# Gripping a short loop between helices with an antibody Fv

This site on a bacterial DUF5683 domain-containing protein offers little greasy surface. A short loop carrying a leucine runs between helical stretches rich in tyrosine, arginine and glutamine. Water already suits most of these groups, so a binder has to repay the hydrogen bonds it displaces while covering what nonpolar surface there is.

Target sequence: MSGISIDPELDRIRELESTHKSLWKPIVSMVVSGAVSAYYKLQANEAYDQYRRSLDQSSIQYYYDQTKKYDTYSTISFVIFQGSFGWMIYKLIR

Starting antibody Fv: VH: QVKLVESGGGVVQPGRSLRLSCEASGFTFSDFNMHWVRQAPGKGLEWVAVISRDGSQKYYADSVKGRFTISRDNSKNTVFMQMDSLRAEDTAVYYCHRPIDLDKPTKDYWGQGTLVTVSS VL: DIQMTQSPSTLSASVGDRVTITCRASQSIDNFLAWYQQKAGKAPKLLIYKATSLQSGVPSRFSGSGSETDFTLTISSLQPDDVATYYCQQTLEIPYTFGQGTKVEIK

This is the structural model for those sequences.
């Protein structure tokens, strides 16, 4: 019967350490992707403010395109954040 | 239905003032730059002024610079033009204009025009 | 300021004729040119934007061509409903100057 632990308390300690070690990766991923998402949202908001102040067609087009670009980057990063949260929950439940 | 309705035109003597209003409906007014375009009787179109979506940027044709002031109130869906020191050459039909927006699918809209006559 | 020069000033043609109106800018405006139609007693209406793009609801007999400084509005087969004055406008930079207009009439 290999693999049977003789010390149940030591097995619980190992399990807790394994769970802790395996959670740090999704937590770091959440922090990083959340920060990147927030950064691009702020950039999109700034570009949108410039778009609303723009009168000439080249500036209007430039800042509208910049707004869409930064919103897309923010959304992609936020999806990664949501996926990292799901990854963390999966590890917690198992 | 998009609608632009100008008002405030009339007959005035040179040197006097008028205030034009253009009331917008049927669209999100604050999303659009607004323009004034005028047309003297029997003459062509002349661009007069533009105001940015948030009202912070304003530009004028040289012929009216220093005498006319464009403004907007986004809470009332209205663009204004204060016309001071009016001259005979300012006699025209004044149109409120929402040009096509090239960065979004939109349409071009004009008001019916309001006549300003500056006459001794 | 960018000056816009239209020619001809007046044009008379028969129903079914191909009509060409030209607009010349005093400096390059890339493709930032609009064409407007104005019928007597009415506000103008956009026909063509960005030199070649047809506004929705405009009959396909209208077309635009050109770039930089030389632009053309073409009506492939003139109809009675096309009697109007036509204006070009540069939309690149302030002030957004109009051409002086071309009046189109039926013979």
């Amino acid at each position: 019967m290999s693999g049977i632990s003789i010390d149940p308390e030591l097995d619980r300690i190992r399990e807790l350490e394994s769970t802790h070690k395996s959670l740090w990766k999704p937590i770091v991923s959440m922090v990083v992707s959340g920060a990147v998402s927030a950064y691009y949202k702020l950039q999109a908001n700034e570009a949108y403010d410039q778009y609303r102040r723009s009168l000439d067609q080249s500036s209007i087009q430039y800042y509208y395109d910049q707004t869409k670009k930064y919103d897309t980057y923010s959304t992609i990063s936020f999806v990664i954040f949501q996926g990292s949260f799901g990854w963390m929950i999966y590890k917690l439940i198992r | 239905q998009v609608k632009l309705v100008e008002s405030g035109g009339g007959v005035v003597q040179p040197g006097r003032s008028l205030r034009l209003s253009c009331e917008a409906s049927g669209f999100t007014f604050s999303d659009f730059n607004m323009h004034w375009v005028r047309q003297a009787p029997g003459k062509g179109l002349e661009w007069v002024a533009v105001i940015s979506r948030d009202g912070s940027q304003k530009y004028y044709a040289d012929s009216v610079k220093g005498r006319f002031t464009i403004s907007r109130d986004n809470s009332k869906n209205t663009v204004f033009m204060q016309m001071d020191s009016l001259r005979a050459e300012d006699t025209a039909v004044y149109y409120c204009h929402r040009p096509i927006d090239l960065d979004k699918p939109t349409k071009d809209y004009w008001g019916q025009g309001t006549l300003v006559t500056v006459s001794s | 300021d960018i000056q816009m020069t239209q020619s001809p000033s007046t044009l008379s043609a028969s129903v079914g004729d191909r009509v060409t109106i030209t607009c010349r800018a005093s400096q390059s405006i890339d493709n930032f040119l609009a064409w407007y139609q104005q019928k007597a007693g009415k506000a103008p209406k956009l026909l063509i934007y960005k030199a070649t793009s047809l506004q929705s609801g405009v009959p396909s007999r209208f077309s635009g061509s050109g770039s930089e400084t030389d632009f053309t509005l073409t009506i492939s087969s003139l109809q009675p409903d096309d009697v109007a004055t036509y204006y070009c406008q540069q939309t690149l930079e302030i002030p957004y100057t109009f051409g002086q207009g071309t009046k189109v009439e039926i013979k």

Nothing here is measured; all structures and effects are predicted. Binder residues are marked HC (heavy chain) or LC (light chain), and unmarked residues are the target's. Numbering runs sequentially along each chain rather than by an antibody scheme. Each trial modifies the template, the best design so far.

## HC CDR3 and the target helices

Trial 1 makes HC Asp101Gln + LC Asp30Asn. The HC aspartate grazes target Tyr51 and Ile60, while the LC aspartate has no lasting contact. The pair may render the binder less potent than the template, by prediction. The variant cannot be placed reliably on the target, and this trial alone cannot separate the substitutions.

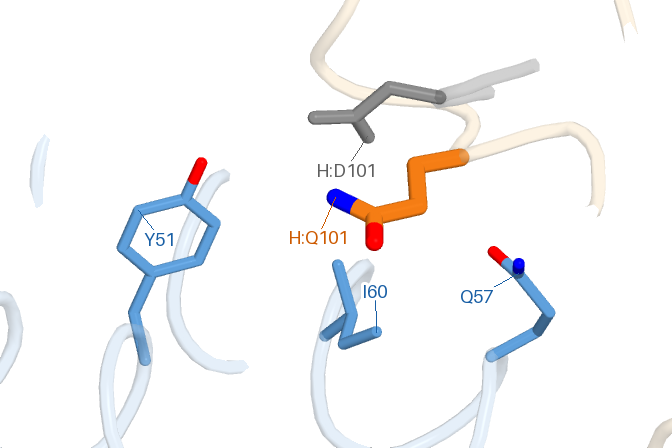
HC Asp101Gln, with the old side chain gray, the new one orange, and target Tyr51, Gln57 and Ile60 blue. These views use one predicted model apiece and draw its polar contacts as dashes; the discussion ignores those that don't recur across predictions.

Trial 2 takes HC Asp101Gln alone, again beside Tyr51 and Ile60. The substitution reduces predicted affinity. The binding geometry is again uncertain, but the HC change evidently suffices to do harm, perhaps because aspartate's charge or short reach helps shape CDR3.

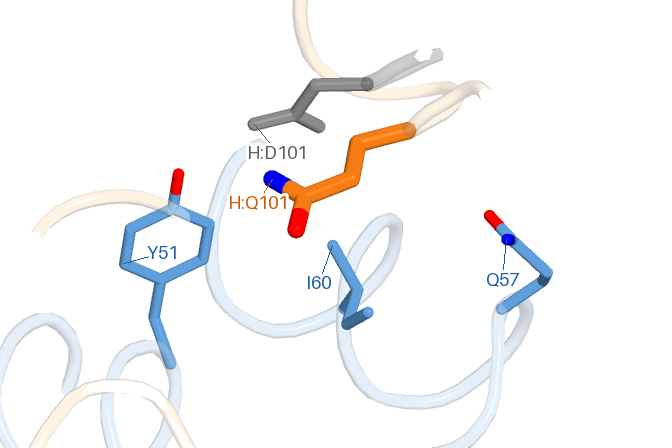
HC Asp101Gln beside target Tyr51, Gln57 and Ile60.

Trial 3 assesses HC Leu102Pro + HC Asp103Gly. The leucine rests against target Gln57; the aspartate hydrogen-bonds to Tyr51 and lies against it and Tyr64. The binder is predicted to perform like the template, which stays. Proline reaches Gln57, Ile60 and Gln61, while glycine only skims Ile60 and Tyr64. Elsewhere, HC Asp31 gains a salt bridge to Arg52, but HC Arg53 loses its hydrogen bond to the Tyr51 side chain and HC Val50 leaves Leu55. Gains and losses plausibly cancel.

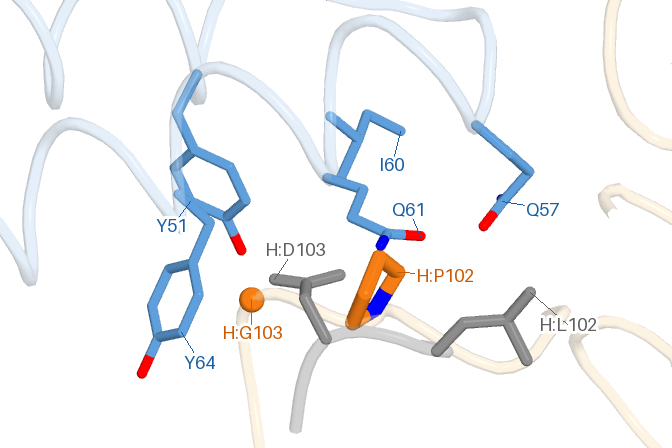
HC Leu102Pro + HC Asp103Gly with target Tyr51, Gln57, Ile60, Gln61 and Tyr64.

## HC CDR2 and the surrounding loops

Trial 4 is HC Arg53Phe. This CDR2 arginine lies along target Tyr51 and Arg52, hydrogen-bonds to the side chain and backbone of Tyr51, and pairs backbone to backbone with Arg52. Relative to the template, the substitution greatly weakens the modelled association. No dependable complex emerges. Phenylalanine offers bulk but no side-chain hydrogen bond donor, a likely reason for the loss.

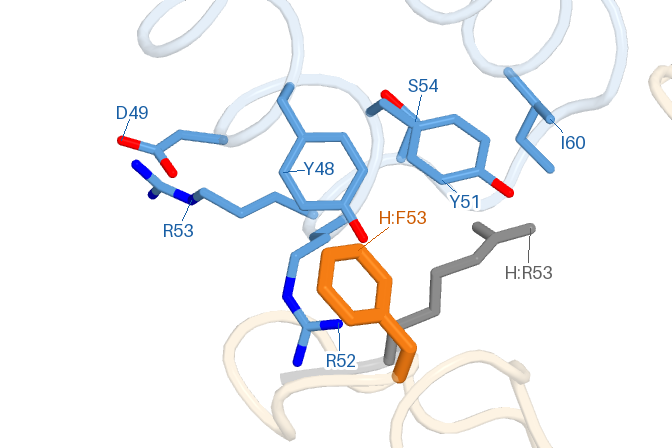
HC Arg53Phe laid onto the template's pose, near target Tyr51, Arg52 and Arg53.

Trial 5 combines HC Ile51Phe + HC Ser56Asp, at positions that brush target Leu55 and Arg53, respectively. What the pair does to predicted binding is leave it about as is, and it is not kept. Phenylalanine finds no steady partner, and aspartate still only brushes target Arg53 despite their opposite charges. Other contacts shift, perhaps offsetting each other: HC Asp31 gains a salt bridge to Arg52, for example, while HC Arg53 loses its backbone pairing there.

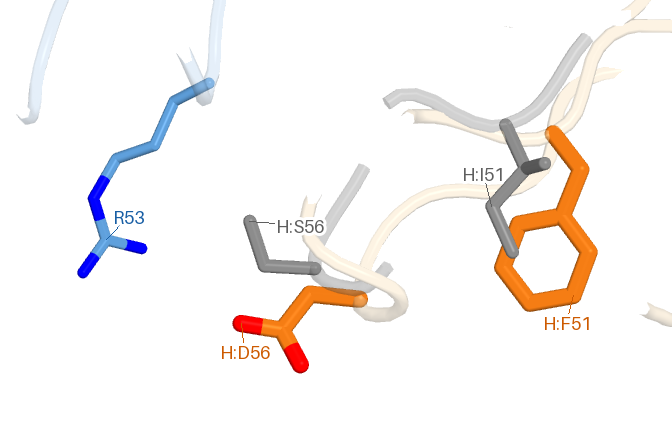
HC Ile51Phe + HC Ser56Asp with target Arg53.

Trial 6 tries LC Thr91Val + LC Leu92Phe in CDR3. Both original residues lightly touch target Gln57, and the leucine also grazes Asp56. Binding drops, per the model. The new contacts are unresolved; either the lost hydroxyl or the larger ring might disturb this loop.

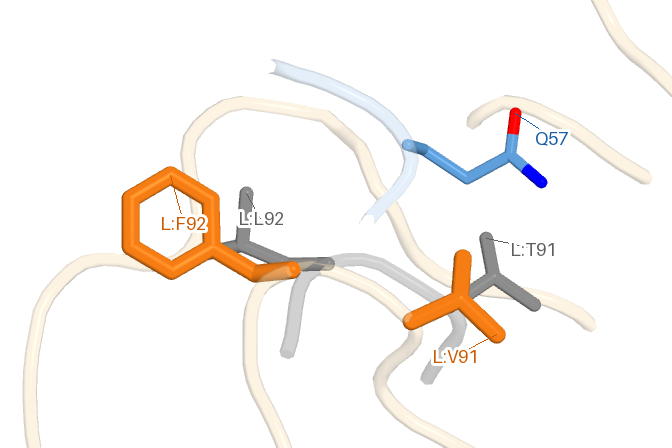
LC Thr91Val + LC Leu92Phe beside target Gln57.

Trial 7 makes HC Asp101Tyr, replacing the aspartate at the edge of Tyr51 and Ile60. This is expected to render the binder less potent than the template. No clear binding arrangement results. Since glutamine and tyrosine both fall short, a small acidic residue seems to matter more here than its faint contacts suggest.

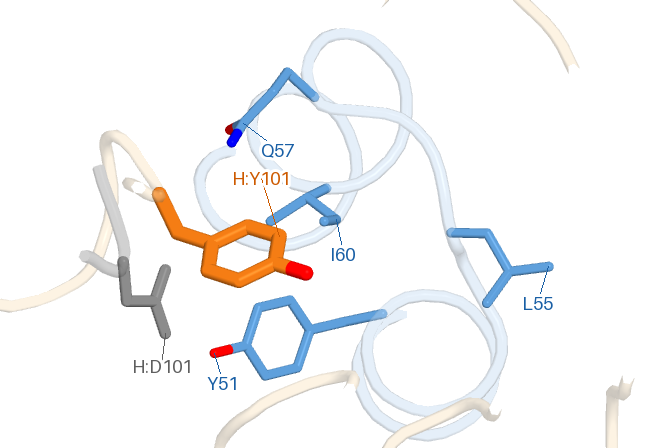
HC Asp101Tyr with target Tyr51, Leu55, Gln57 and Ile60.

Trial 8 pairs HC Ser30Tyr + HC Leu102Phe. The serine's backbone hydrogen-bonds to Arg52, and the leucine leans on target Gln57. The substitutions are roughly neutral for predicted affinity, so the template stands. Both contacts persist, and HC Arg53 adds a backbone hydrogen bond to Arg52. A backbone bond can survive a change of side chain, and neither ring appears to find a new partner.

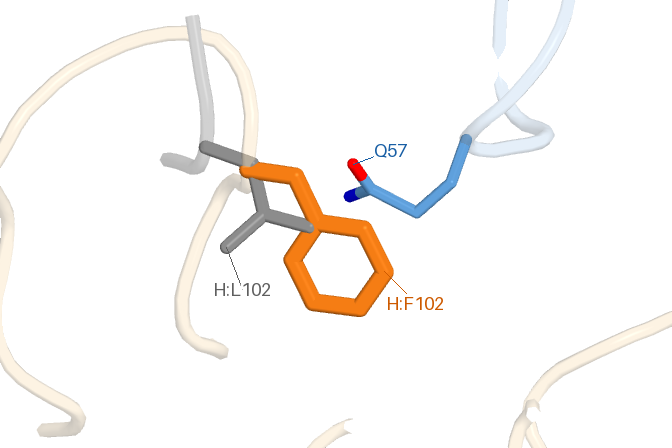
HC Leu102Phe next to target Gln57.

Trial 9 assesses HC Asp31Val + HC Tyr59Glu. The aspartate skims Tyr48, Tyr51 and Arg52, while the tyrosine sits against Leu55. The modelled binder performs like the template and is set aside. Valine grazes only Tyr51, and glutamate keeps the Leu55 contact, possibly through its methylene groups. Neither original side chain looks essential.

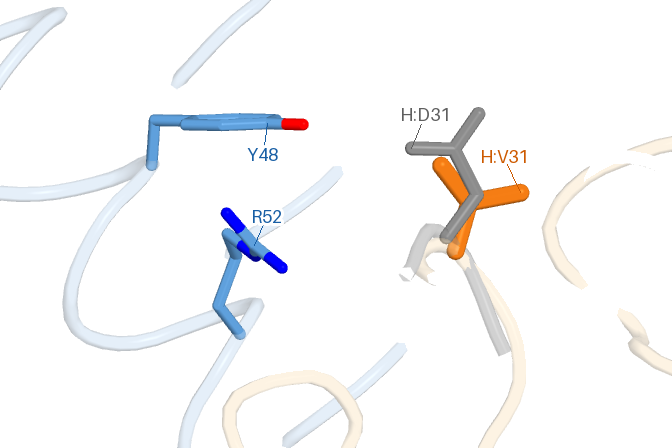
HC Asp31Val with target Tyr48 and Arg52.

## Around the target's connecting loop

Trial 10 makes HC Ser52Asp + HC Arg53Leu. The serine nestles against target Arg53 and Leu55, and the HC arginine holds Tyr51 and Arg52. Relative to the template, the computed association weakens sharply. The complex is too uncertain to read. Leucine cannot replace arginine's side-chain hydrogen bonds, though a charge next to Leu55 could also be costly.

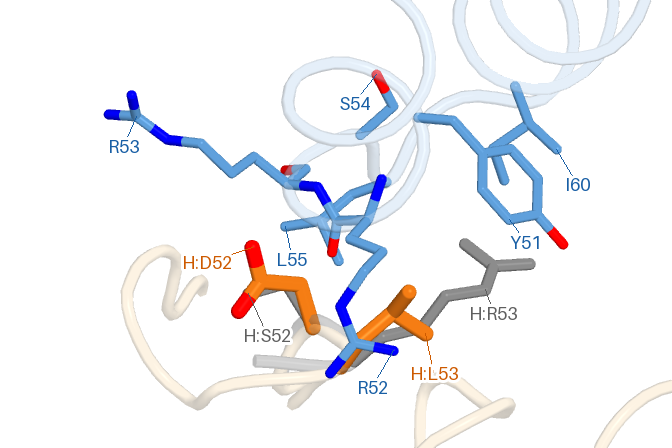
HC Ser52Asp + HC Arg53Leu laid onto the template's pose, near target Tyr51, Arg52, Arg53 and Leu55.

Trial 11 joins HC Arg53Phe + HC Asp101Pro, changing the arginine bonded to Tyr51 and Arg52 and the aspartate bordering Tyr51 and Ile60. What this does to predicted binding is weaken it greatly. The variant has no trustworthy placement. The phenylalanine alone causes a large loss in trial 4, so proline's share is unknown.

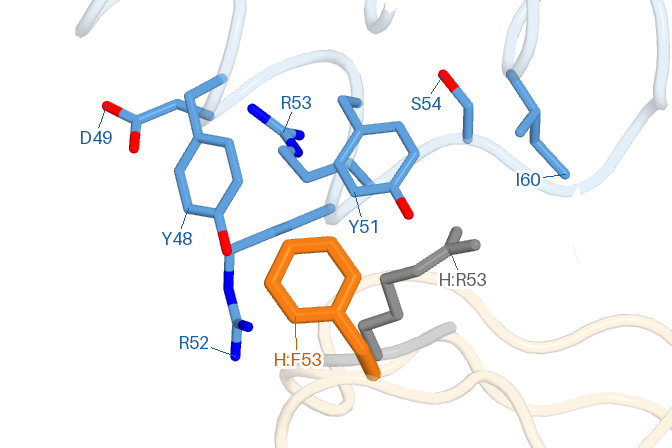
HC Arg53Phe superimposed on the template's pose, with target Tyr48, Tyr51 and Arg52.

Trial 12 tries HC Ser56Val + LC Lys50Leu, whose original residues make glancing contact with target Arg53 and Gln61, respectively. Modelled binding drops. Those slight contacts do not explain the result, and the new ones cannot be established. Both changes put nonpolar groups at a polar rim, which may be unfavorable.

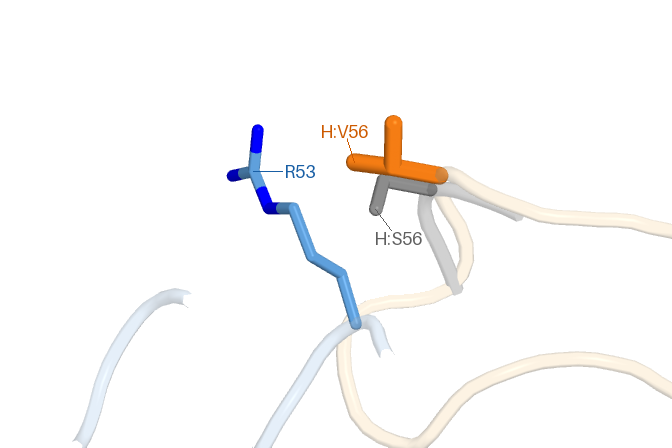
HC Ser56Val beside target Arg53.

Trial 13 is HC Val50Ile, at a CDR2 position that touches target Leu55. The prediction is that it renders the binder more potent than the template, and it is carried forward. Isoleucine keeps the Leu55 contact, while HC Tyr59 gives it up. HC Asp54 gains a salt bridge to target Arg53, the LC Ile94 backbone hydrogen-bonds to Asp56, and LC Tyr96 bonds to the backbone of target Gln57. The extra carbon may fill space beside Leu55 and seat the loop better against its polar partners.

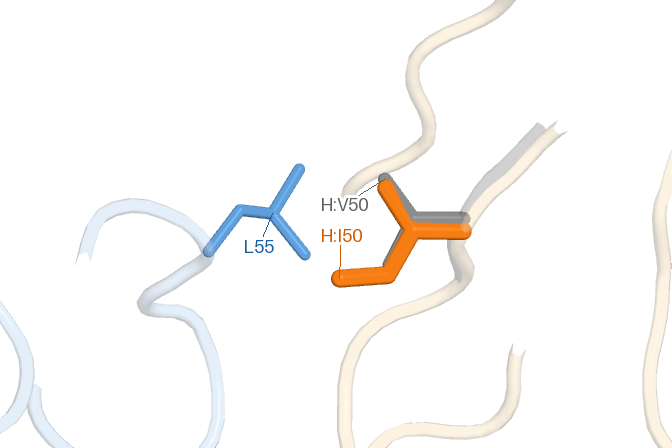
HC Val50Ile against target Leu55.

## The flanks of the site

Trial 14 makes HC Asp31Ser + HC Arg53Ser. In the new template, the aspartate brushes Tyr48 and Tyr51, and the arginine still lies against and hydrogen-bonds to Tyr51 and Arg52. The substitutions greatly reduce predicted affinity. Although no reliable structure is available, serine is probably too short to stand in for arginine.

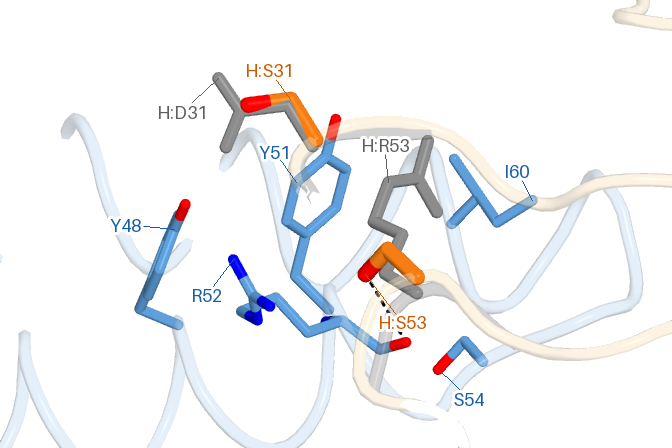
HC Asp31Ser + HC Arg53Ser with target Tyr48, Tyr51 and Arg52.

Trial 15 assesses HC Asp31Tyr + HC Leu102His, replacing the aspartate near Tyr48 and Tyr51 and the leucine against target Gln57. The binder is predicted to underperform the template by a wide margin. Its position on the target is unclear. Earlier variants tolerate valine at HC 31 and proline or phenylalanine at HC 102, so tyrosine's bulk or histidine's polarity could be responsible, but neither is tested alone.

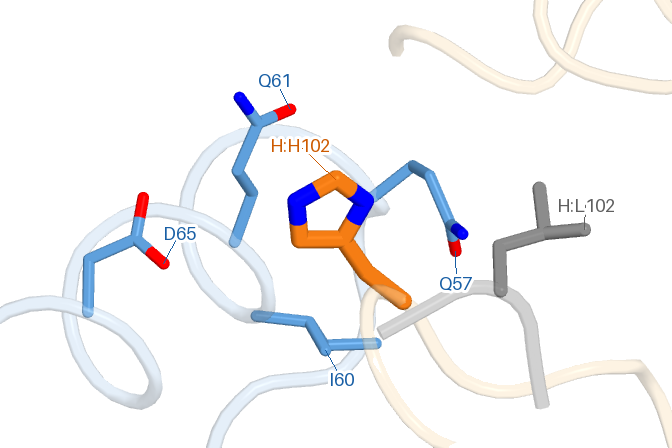
HC Leu102His with target Gln57, Ile60, Gln61 and Asp65.

Trial 16 combines HC Arg53Asn + LC Phe32Tyr. The arginine engages Tyr51 and Arg52, and the phenylalanine rests on target Gln57. Relative to the template, the pair severely weakens the predicted association. New contacts cannot be assigned. Asparagine can donate hydrogen bonds but probably lacks the necessary reach; the added tyrosine hydroxyl may also contribute.

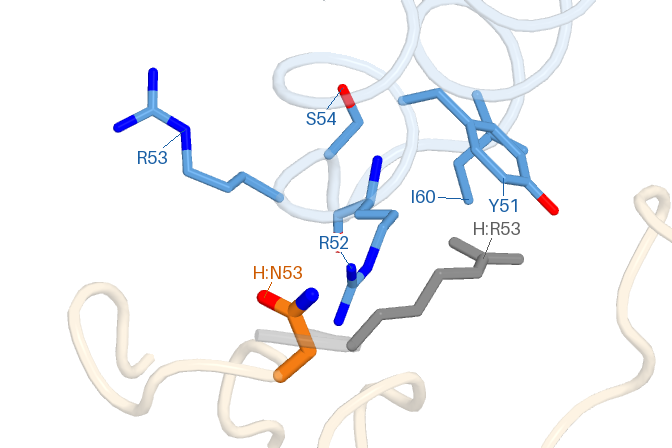
HC Arg53Asn near target Tyr51, Arg52 and Arg53.

Trial 17 makes HC Asp103Asn + LC Ile94Thr. The aspartate hydrogen-bonds to Tyr51 and touches Ile60 and Tyr64; the isoleucine lies against Leu55 and Asp56, bonding to the latter through its backbone. What the pair does to predicted binding is strengthen it, and both substitutions are kept. Asparagine hydrogen-bonds to Gln61 instead of Tyr51 and stays against Tyr64. Threonine retains the Leu55 contact and the backbone bond while adding a side-chain hydrogen bond to Asp56, which LC Glu93 now touches too. Better polar pairing is a likely explanation, though neither substitution can be credited alone.

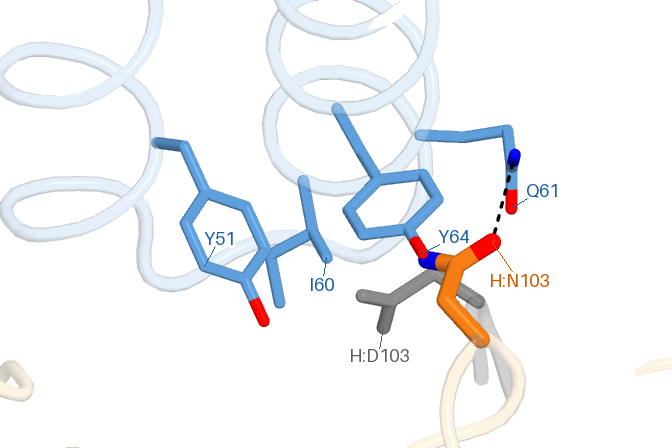
HC Asp103Asn with target Tyr51, Ile60, Gln61 and Tyr64.

## The whole interface

The best design carries HC Val50Ile + HC Asp103Asn + LC Ile94Thr. Its predicted binding is far better than that of the starting design, with moderate confidence in the modelled interface.

Final sequence: VH: QVKLVESGGGVVQPGRSLRLSCEASGFTFSDFNMHWVRQAPGKGLEWVAIISRDGSQKYYADSVKGRFTISRDNSKNTVFMQMDSLRAEDTAVYYCHRPIDLNKPTKDYWGQGTLVTVSS VL: DIQMTQSPSTLSASVGDRVTITCRASQSIDNFLAWYQQKAGKAPKLLIYKATSLQSGVPSRFSGSGSETDFTLTISSLQPDDVATYYCQQTLETPYTFGQGTKVEIK

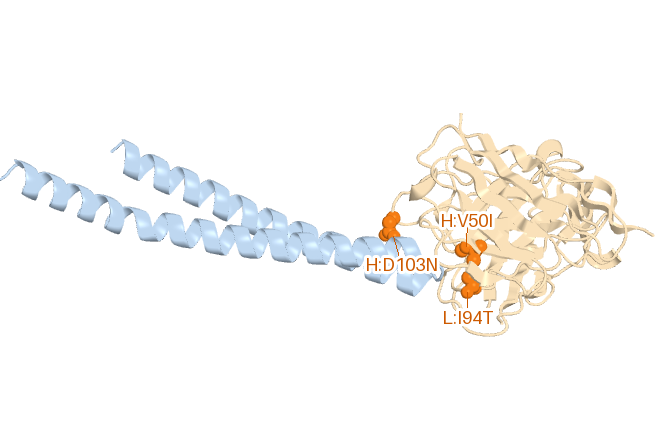
The final complex, with the target pale blue, the binder pale orange, and side chains that differ from the start as orange spheres.

The predictions favor a binder that cradles target Leu55 and hydrogen-bonds to the groups around it. Isoleucine is preferred to valine at HC 50, while HC Asn33 and LC Tyr96 secure the target loop's backbone. On one flank, the predictions favor arginine at HC 53, long enough to lie along Tyr51 and Arg52 and able to donate hydrogen bonds. They also favor aspartate at HC 101, which bonds to Tyr51 in the final model.

On the other flank, HC Leu102 and LC Phe32 give target Gln57 a nonpolar surface. Small, neutral polar residues are favored as a pair at HC 103 and LC 94, facing Gln61 and Asp56.

The predictions argue against replacing HC Arg53, since every variant without it fares far worse, and against longer, uncharged residues at HC 101. Paired trials also caution against making LC 91 and 92, or HC 56 and LC 50, more hydrophobic, and against combining tyrosine at HC 31 with histidine at HC 102. No variant with an added aromatic ring improves predicted binding; the favored changes are small adjustments of shape and polarity at existing contacts.